Mutating an antibody Fv against a PemK/MazF family toxin

The starting design is an antibody Fv whose heavy chain (HC) and light chain (LC) sit against a loop-rich surface of a type II toxin-antitoxin system PemK/MazF family toxin from Synechococcales. All structures here, and all verdicts on whether binding rises, falls or holds, are computed rather than measured.

Target sequence: MAERGRLYLWPRNRSLGDSKARPVLVIAPDVATRHSRRWVVLPLSTEQRLGSNPLAYMLEPSPSNGLRQTSFVMTWLPTAVHADQLQGPLGRLAAGELKAITAAVIQSLDLHCQEPWQPNGDQR

Starting design: VH: EVQLVQSGAEVKKPGSSVKVSCKASGYTFTEHFIHWVRQAPGQGLEWIGEIFPAAGITNYNQKFKDRATLTVDKSTSTAYMELSSLRSEDTAVYYCARLYIDEGPYPALDIWGQGTLVTVSS VL: DIQMTQSPSSVSASVGDRVTITCKASQGIKKYLAWYQQKPGKSPKLLIYATGNLGSGVPSRFSDSGSGTDFTLTISSLQPEDFATYFCQQLYRWPLTFGGGTKVEIK

Folding the sequences together gives this model.
Amino acid sequence: MAERGRLYLWPRNRSLGDSKARPVLVIAPDVATRHSRRWVVLPLSTEQRLGSNPLAYMLEPSPSNGLRQTSFVMTWLPTAVHADQLQGPLGRLAAGELKAITAAVIQSLDLHCQEPWQPNGDQR
Amino acid sequence: EVQLVQSGAEVKKPGSSVKVSCKASGYTFTEHFIHWVRQAPGQGLEWIGEIFPAAGITNYNQKFKDRATLTVDKSTSTAYMELSSLRSEDTAVYYCARLYIDEGPYPALDIWGQGTLVTVSS
Amino acid sequence: DIQMTQSPSSVSASVGDRVTITCKASQGIKKYLAWYQQKPGKSPKLLIYATGNLGSGVPSRFSDSGSGTDFTLTISSLQPEDFATYFCQQLYRWPLTFGGGTKVEIK
Repeated sequence: MAERGRLYLWPRNRSLGDSKARPVLVIAPDVATRHSRRWVVLPLSTEQRLGSNPLAYMLEPSPSNGLRQTSFVMTWLPTAVHADQLQGPLGRLAAGELKAITAAVIQSLDLHCQEPWQPNGDQR
Repeated sequence: EVQLVQSGAEVKKPGSSVKVSCKASGYTFTEHFIHWVRQAPGQGLEWIGEIFPAAGITNYNQKFKDRATLTVDKSTSTAYMELSSLRSEDTAVYYCARLYIDEGPYPALDIWGQGTLVTVSS
Repeated sequence: DIQMTQSPSSVSASVGDRVTITCKASQGIKKYLAWYQQKPGKSPKLLIYATGNLGSGVPSRFSDSGSGTDFTLTISSLQPEDFATYFCQQLYRWPLTFGGGTKVEIK
């Protein structure tokens, strides 16, 4: 069962100074989630000002995603969490939504760089 | 086997409260929302609300917001629905149901309790 | 709120007949719709959801179609155990709402 694309509730987010539980989106691939209890997630926020941020992906609440309010995926804040702290799942995103969010993460982190990289030397 | 087993029928007077239980078995209780739905005699189905068992977070139909209270006891895998200030029009069968979400993701209420008749009469 | 209008309210049919039940949403709900069967004195049972996804143990004579606002449930050859009331439900937006039901009766 793929964890990537699932939404969970993260109840203790001291690193954001927030005492409230916060939904998070799992973006870690299956190979990572099967072999590690530390998962990379994207936090969600209900702050309405994020509607004008092109890197904040808006989600309408629905039974499919388990959200109660219009929420924004903060694609510039990939965060490592301990999976045992997560409550849920709340739901899951559709493949098209996950694809769009992935594109926004690439943009947020400037991962379009095409500089050559040669691990283990130039043996190819 | 996945099951939801509800408490037995209740007869109540107007103005009182009722608390219906719904015990889950055969699956991980904290991984699925529990929904509550009622059906008055000879009538259709009406959604009351839902609860997320892992955190006790609820979402109510506005019609019931001031009178309905959904809770869970994770240690017994049991959900509860309490309805206060009962009126004769609250006479109905009350169901709990499990929310299932497939890979699409498409949701449905895939497993239902057997129902609890609540009769409100003076 | 999304209102679900179900028709007909009842249908009289014979074993072997093809029965079609419709459900119309007051606004677009994509494929976020489920169909339930309820026999007298019993709880609802999931039949089919999201156009083409059969519930557990549901015979292949049940099918559905639709997306957006107009949905149908079809029973291709009515069997004696299919005499029941059928409900649609939208699961697209809050609050969740049901159709008024269609009672399928013996002619």

Residues are numbered sequentially along each chain, not by an antibody scheme. HC F52, in CDR-H2, lies against target L9 and the Q87 to L90 stretch. Nearby, HC E31 meets target P89, HC F33 meets G66 and L90, HC A54 meets Q87, and HC I57 meets R68. CDR-H3 reaches target M1, P63, S64 and R92 to A94, while LC W94 rests on target S62 and P63. Each mutant is made from, and compared with, the baseline, meaning the best design so far.

1. Problem: This mutant combines HC F52I/A55I with LC R93L. HC F52 covers target L9 and Q87 to L90, HC A55 grazes target L9 and Q87, and LC R93 skims target E60 to P63. True or false: these mutations change predicted binding very little. Solution: False; it deteriorates sharply, and the starting design remains the baseline. The mutant cannot be placed reliably on the target, so its contacts are unknown. Losing the broad aromatic contact is a plausible cause, but this mutant alone cannot separate the three mutations.

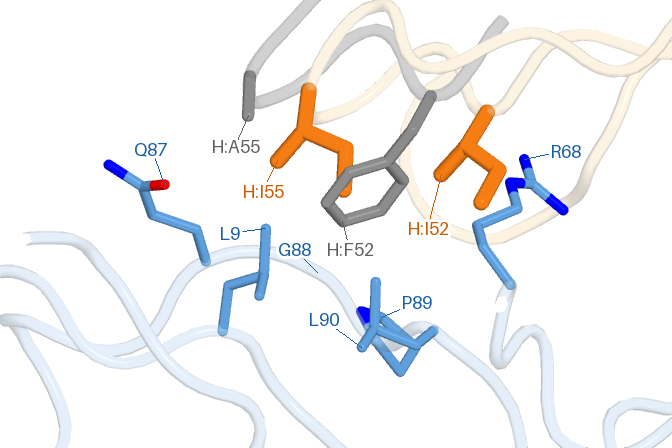
HC F52I/A55I near target L9, R68 and Q87 to L90, with old side chains in gray, new ones in orange and target residues in blue. Throughout, dashed lines are the polar contacts of just the one model drawn; the text counts only contacts that most of the models share.

2. Problem: HC F52I now comes alone, replacing the ring on target L9 and Q87 to L90. True or false: it makes the Fv a weaker predicted binder. Solution: True, it becomes far weaker, and the mutation is dropped. Again no trustworthy model of the complex emerges. This mutation suffices for a large loss, which suggests that hydrophobicity is not enough here: branched isoleucine probably cannot cover the patch as a flat ring does.

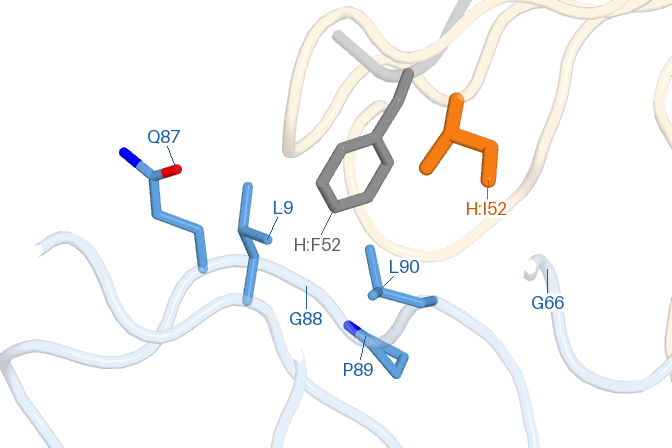
HC F52I with target L9, G66 and Q87 to L90.

3. Problem: LC L96V shortens a CDR-L3 leucine that only brushes target P63. True or false: this mutant is predicted to bind less tightly than the baseline. Solution: False; it is predicted to bind more tightly and becomes the baseline. Valine also just brushes target P63, so the contacts do not explain the gain. A smaller side chain may let the neighboring loops settle more comfortably.

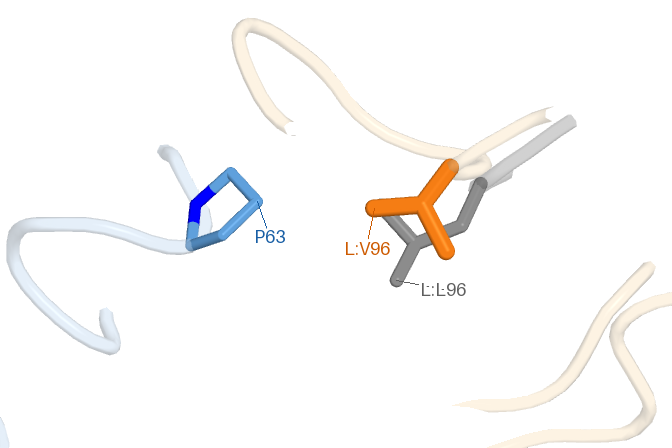
LC L96V beside target P63.

4. Problem: HC G104P puts proline in place of a CDR-H3 glycine that grazes target A94. Is that bad news for predicted binding? Solution: Yes, it suffers, and the glycine stays. The proline finds no lasting contact. HC P107 gains packing on target S64, but HC P105 loses its backbone hydrogen bond to S64 and its packing on S64 and L93. Proline restricts the backbone, so it probably forces a less suitable loop shape.

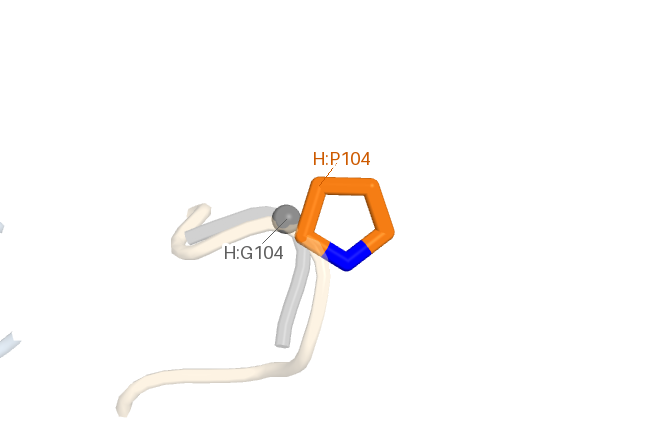
HC G104P, with no target residue close enough to be drawn.

5. Problem: HC F33H alters a CDR-H1 ring that rests on target G66 and L90. True or false: compared with the baseline, computed binding changes very little. Solution: False; it improves, and the mutation is carried forward. Histidine hydrogen bonds to the backbone of target L90. Elsewhere, HC E50 gains a salt bridge with target R68, and HC A54 gains packing on target Q87. The likely advantage is a ring that still fills space while satisfying a polar backbone group.

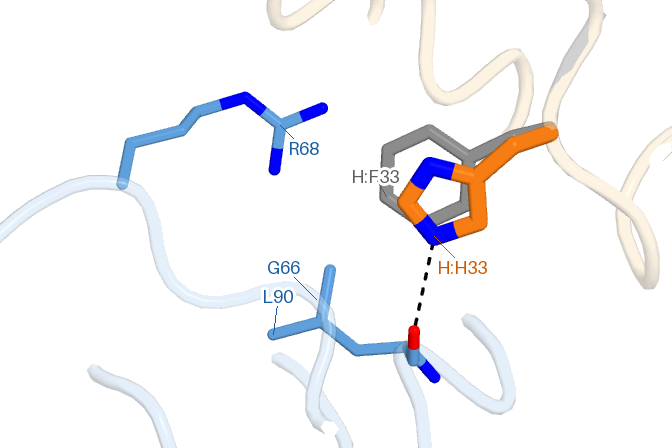
HC F33H with target G66, R68 and L90.

6. Problem: HC L99I/E103Q/P105G changes three CDR-H3 residues. HC L99 grazes target P63, HC E103 lies on target M1 and forms a salt bridge with R92, and HC P105 presses on target S64 and R92 to A94. True or false: the set weakens predicted binding. Solution: False, it strengthens it, and all three mutations join the baseline. HC I99 still grazes target P63. HC Q103 stays on target M1 and trades the salt bridge for a hydrogen bond to the A2 backbone. HC G105 makes only faint contacts, and HC P107 stops packing on target P63. A more flexible loop may engage the target's N-terminus better, though no single mutation can be credited.

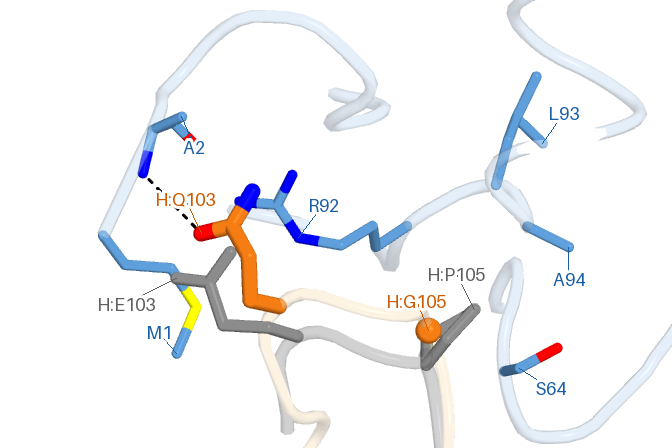
HC E103Q/P105G with target M1, A2, S64 and R92 to A94.

7. Problem: HC I101V trims a carbon from a CDR-H3 residue that leans on target S64. True or false: the mutant is expected to bind less tightly than the baseline. Solution: False; predicted binding is roughly equal, and isoleucine stays. Valine lightly touches target M1, P63, S64 and R92, while HC P107 regains packing on P63. The extra carbon seems dispensable, or the regained contact offsets its loss.

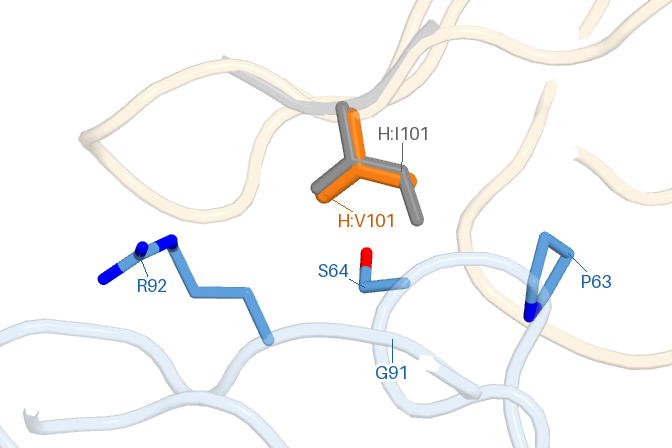
HC I101V with target P63, S64, G91 and R92.

8. Problem: LC V96A shrinks a valine that, in the current baseline, sits snugly against target P63. Is this bad news for modelled binding? Solution: No, it is neutral news, and the baseline keeps valine. Alanine only just reaches target P63. Since valine outdoes leucine and alanine matches valine, avoiding bulk may matter more here than close packing.

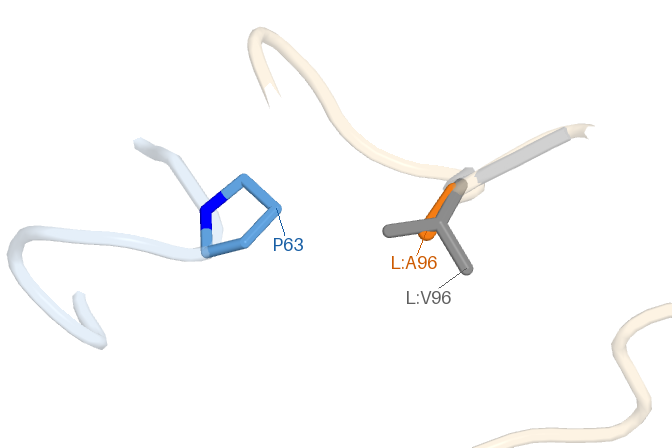
LC V96A beside target P63.

9. Problem: HC I99Y puts a large aromatic side chain where isoleucine skims target P63. True or false: predicted binding changes very little. Solution: False; it deteriorates greatly, and the mutant is set aside. Tyrosine packs against target P63 and hydrogen bonds to its backbone, while LC R93 loses its packing on target E60. These contacts hardly explain so large a loss. The ring may crowd a space suited to leucine or isoleucine and shift the nearby light chain.

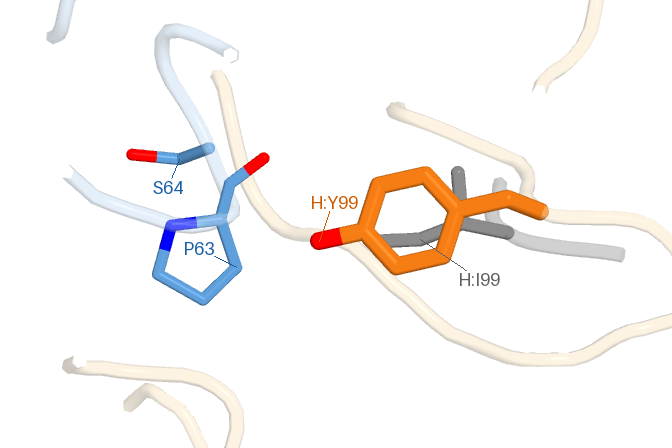
HC I99Y with target P63 and S64.

10. Problem: LC Y92F removes the hydroxyl from a CDR-L3 tyrosine in faint contact with target S62 and P63. True or false: it makes the Fv a weaker predicted binder. Solution: False; computed binding barely shifts, and the baseline stands. Phenylalanine makes the same faint contacts, suggesting that the hydroxyl contributes little to the interface.

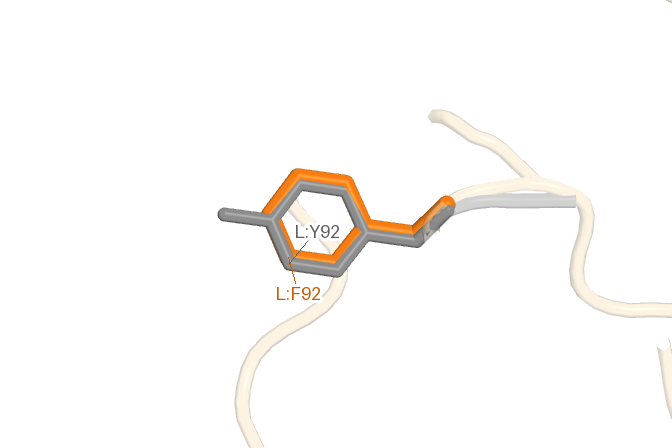
LC Y92F, with no target residue near enough to be shown.

11. Problem: LC R93W replaces a CDR-L3 arginine that now lies against target E60. True or false: the mutant is predicted to bind less tightly than the baseline. Solution: True, so arginine stays. Tryptophan still lies against target E60, but HC N59 loses its packing on target R68. A flexible, positive side chain probably suits the acidic glutamate better than a bulky neutral ring, although no salt bridge is seen there.

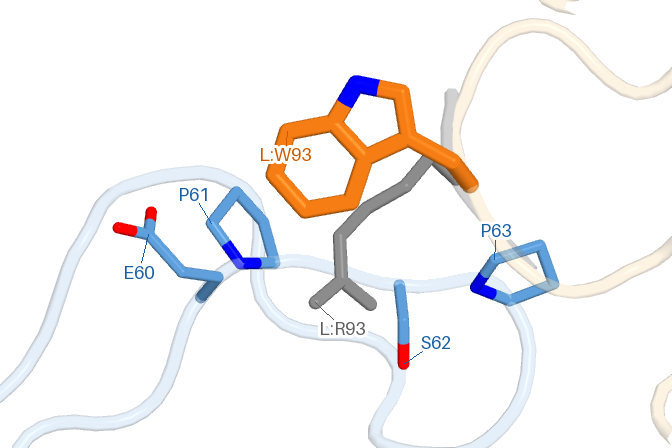
LC R93W with target E60 to P63.

12. Problem: HC D102E lengthens an acidic CDR-H3 residue that brushes target M1 and R92. Does that spell trouble for predicted binding? Solution: No, it stays about level, and the mutation is not adopted. Glutamate brushes only target R92, and HC I101 gains packing on target G91. With the charge preserved and the contact marginal, side chain length seems to matter little.

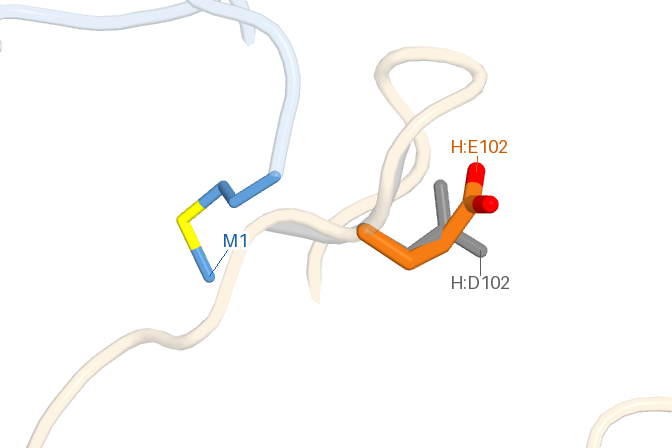
HC D102E near target M1.

13. Problem: HC I101P puts proline in place of the isoleucine resting on target S64. True or false: compared with the baseline, modelled binding hardly changes. Solution: False; it deteriorates, and isoleucine is retained. Proline merely grazes target M1, though HC P107 picks up packing on target P63. Valine also loosens the contact with target S64 yet does no harm, so the likelier cause is proline's constraint on the loop backbone.

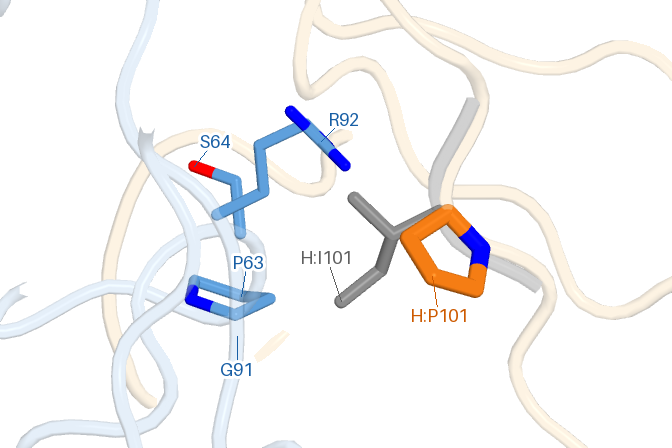
HC I101P with target P63, S64, G91 and R92.

14. Problem: HC F52H substitutes a smaller, polar ring for the phenylalanine on target L9, G88, P89 and L90. True or false: it weakens predicted binding. Solution: True, it does, and phenylalanine stays. Histidine packs against target G88 and L90 and hydrogen bonds to the P89 backbone, but no longer packs on L9. Packing of HC A54 on target Q87 and of HC N59 on target R68 is also lost. As with isoleucine, the patch appears to miss a broad nonpolar ring.

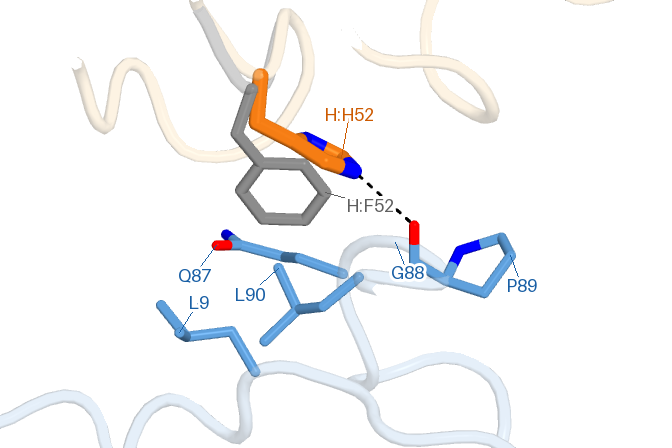
HC F52H with target L9 and Q87 to L90.

15. Problem: HC H33L replaces the histidine that hydrogen bonds to the backbone of target L90. True or false: the mutant is expected to bind less tightly than the baseline. Solution: True; predicted binding falls, and histidine is kept. Leucine rests on target L90, but its side chain cannot hydrogen bond. HC F52 exchanges packing on target P89 for Q87, and HC I101 gains packing on target G91. Both phenylalanine and leucine trail histidine, which points to the polar bond as the useful feature.

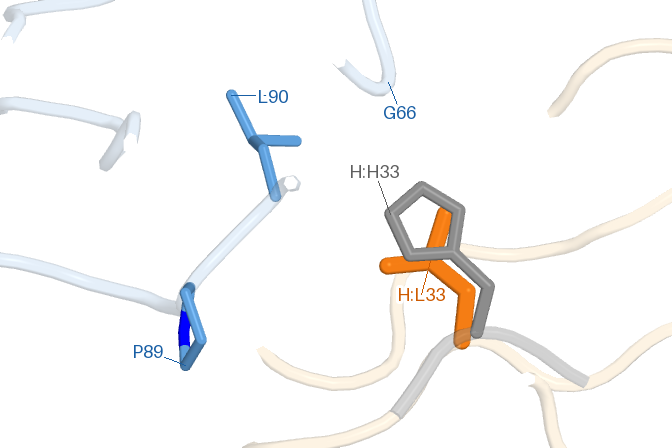
HC H33L with target G66, P89 and L90.

16. Problem: HC I57D puts a negative charge where a CDR-H2 isoleucine leans on target R68. Is that bad news for computed binding? Solution: No, the news is neutral, and the baseline is unchanged. The packing gives way to a backbone hydrogen bond with target R68, and no salt bridge appears. One modest contact probably substitutes for another.

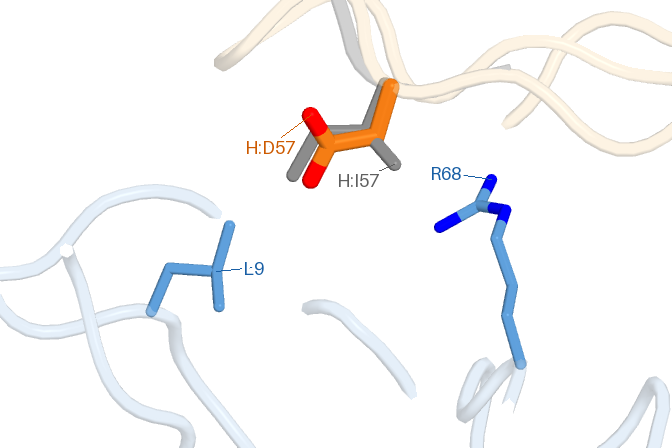
HC I57D with target L9 and R68.

The best design overall is mutant 6, which carries HC F33H/L99I/E103Q/P105G and LC L96V. It is predicted to bind far better than the starting design, and its interface is modelled with confidence.

Final design: VH: EVQLVQSGAEVKKPGSSVKVSCKASGYTFTEHHIHWVRQAPGQGLEWIGEIFPAAGITNYNQKFKDRATLTVDKSTSTAYMELSSLRSEDTAVYYCARIYIDQGGYPALDIWGQGTLVTVSS VL: DIQMTQSPSSVSASVGDRVTITCKASQGIKKYLAWYQQKPGKSPKLLIYATGNLGSGVPSRFSDSGSGTDFTLTISSLQPEDFATYFCQQLYRWPVTFGGGTKVEIK

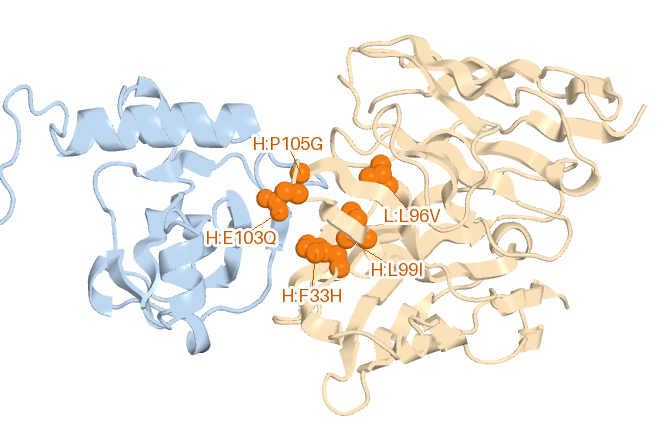
The whole final complex, with the target in pale blue, the binder in pale orange and the side chains that differ from the start as orange spheres.

What does this target want from a binder? Around target L9 and G88 to L90, the predictions favor two different rings: nonpolar HC F52 to cover the patch, and polar HC H33 to hydrogen bond to the L90 backbone. Beside them, HC I57, T58 and N59 meet target R68, with aspartate tolerated at HC 57.

Along target E60 to P63, the predictions favor arginine over tryptophan at LC 93 and a small side chain, valine or alanine, at LC 96. LC W94 covers target P61 to P63 and hydrogen bonds to the L67 backbone, though no mutant tests its importance.

In CDR-H3, they favor an aliphatic residue at HC 99, isoleucine or valine at HC 101, and glycine at HC 104. HC Q103, which holds target M1 and A2, is supported only as a set with HC I99 and G105.

The predictions argue against proline at HC 101 or 104, tyrosine at HC 99, and giving up either HC F52 or HC H33. An added hydrogen bond is no guarantee of better predicted binding, as HC I99Y and HC F52H show; the side chain apparently has to fit the space as well.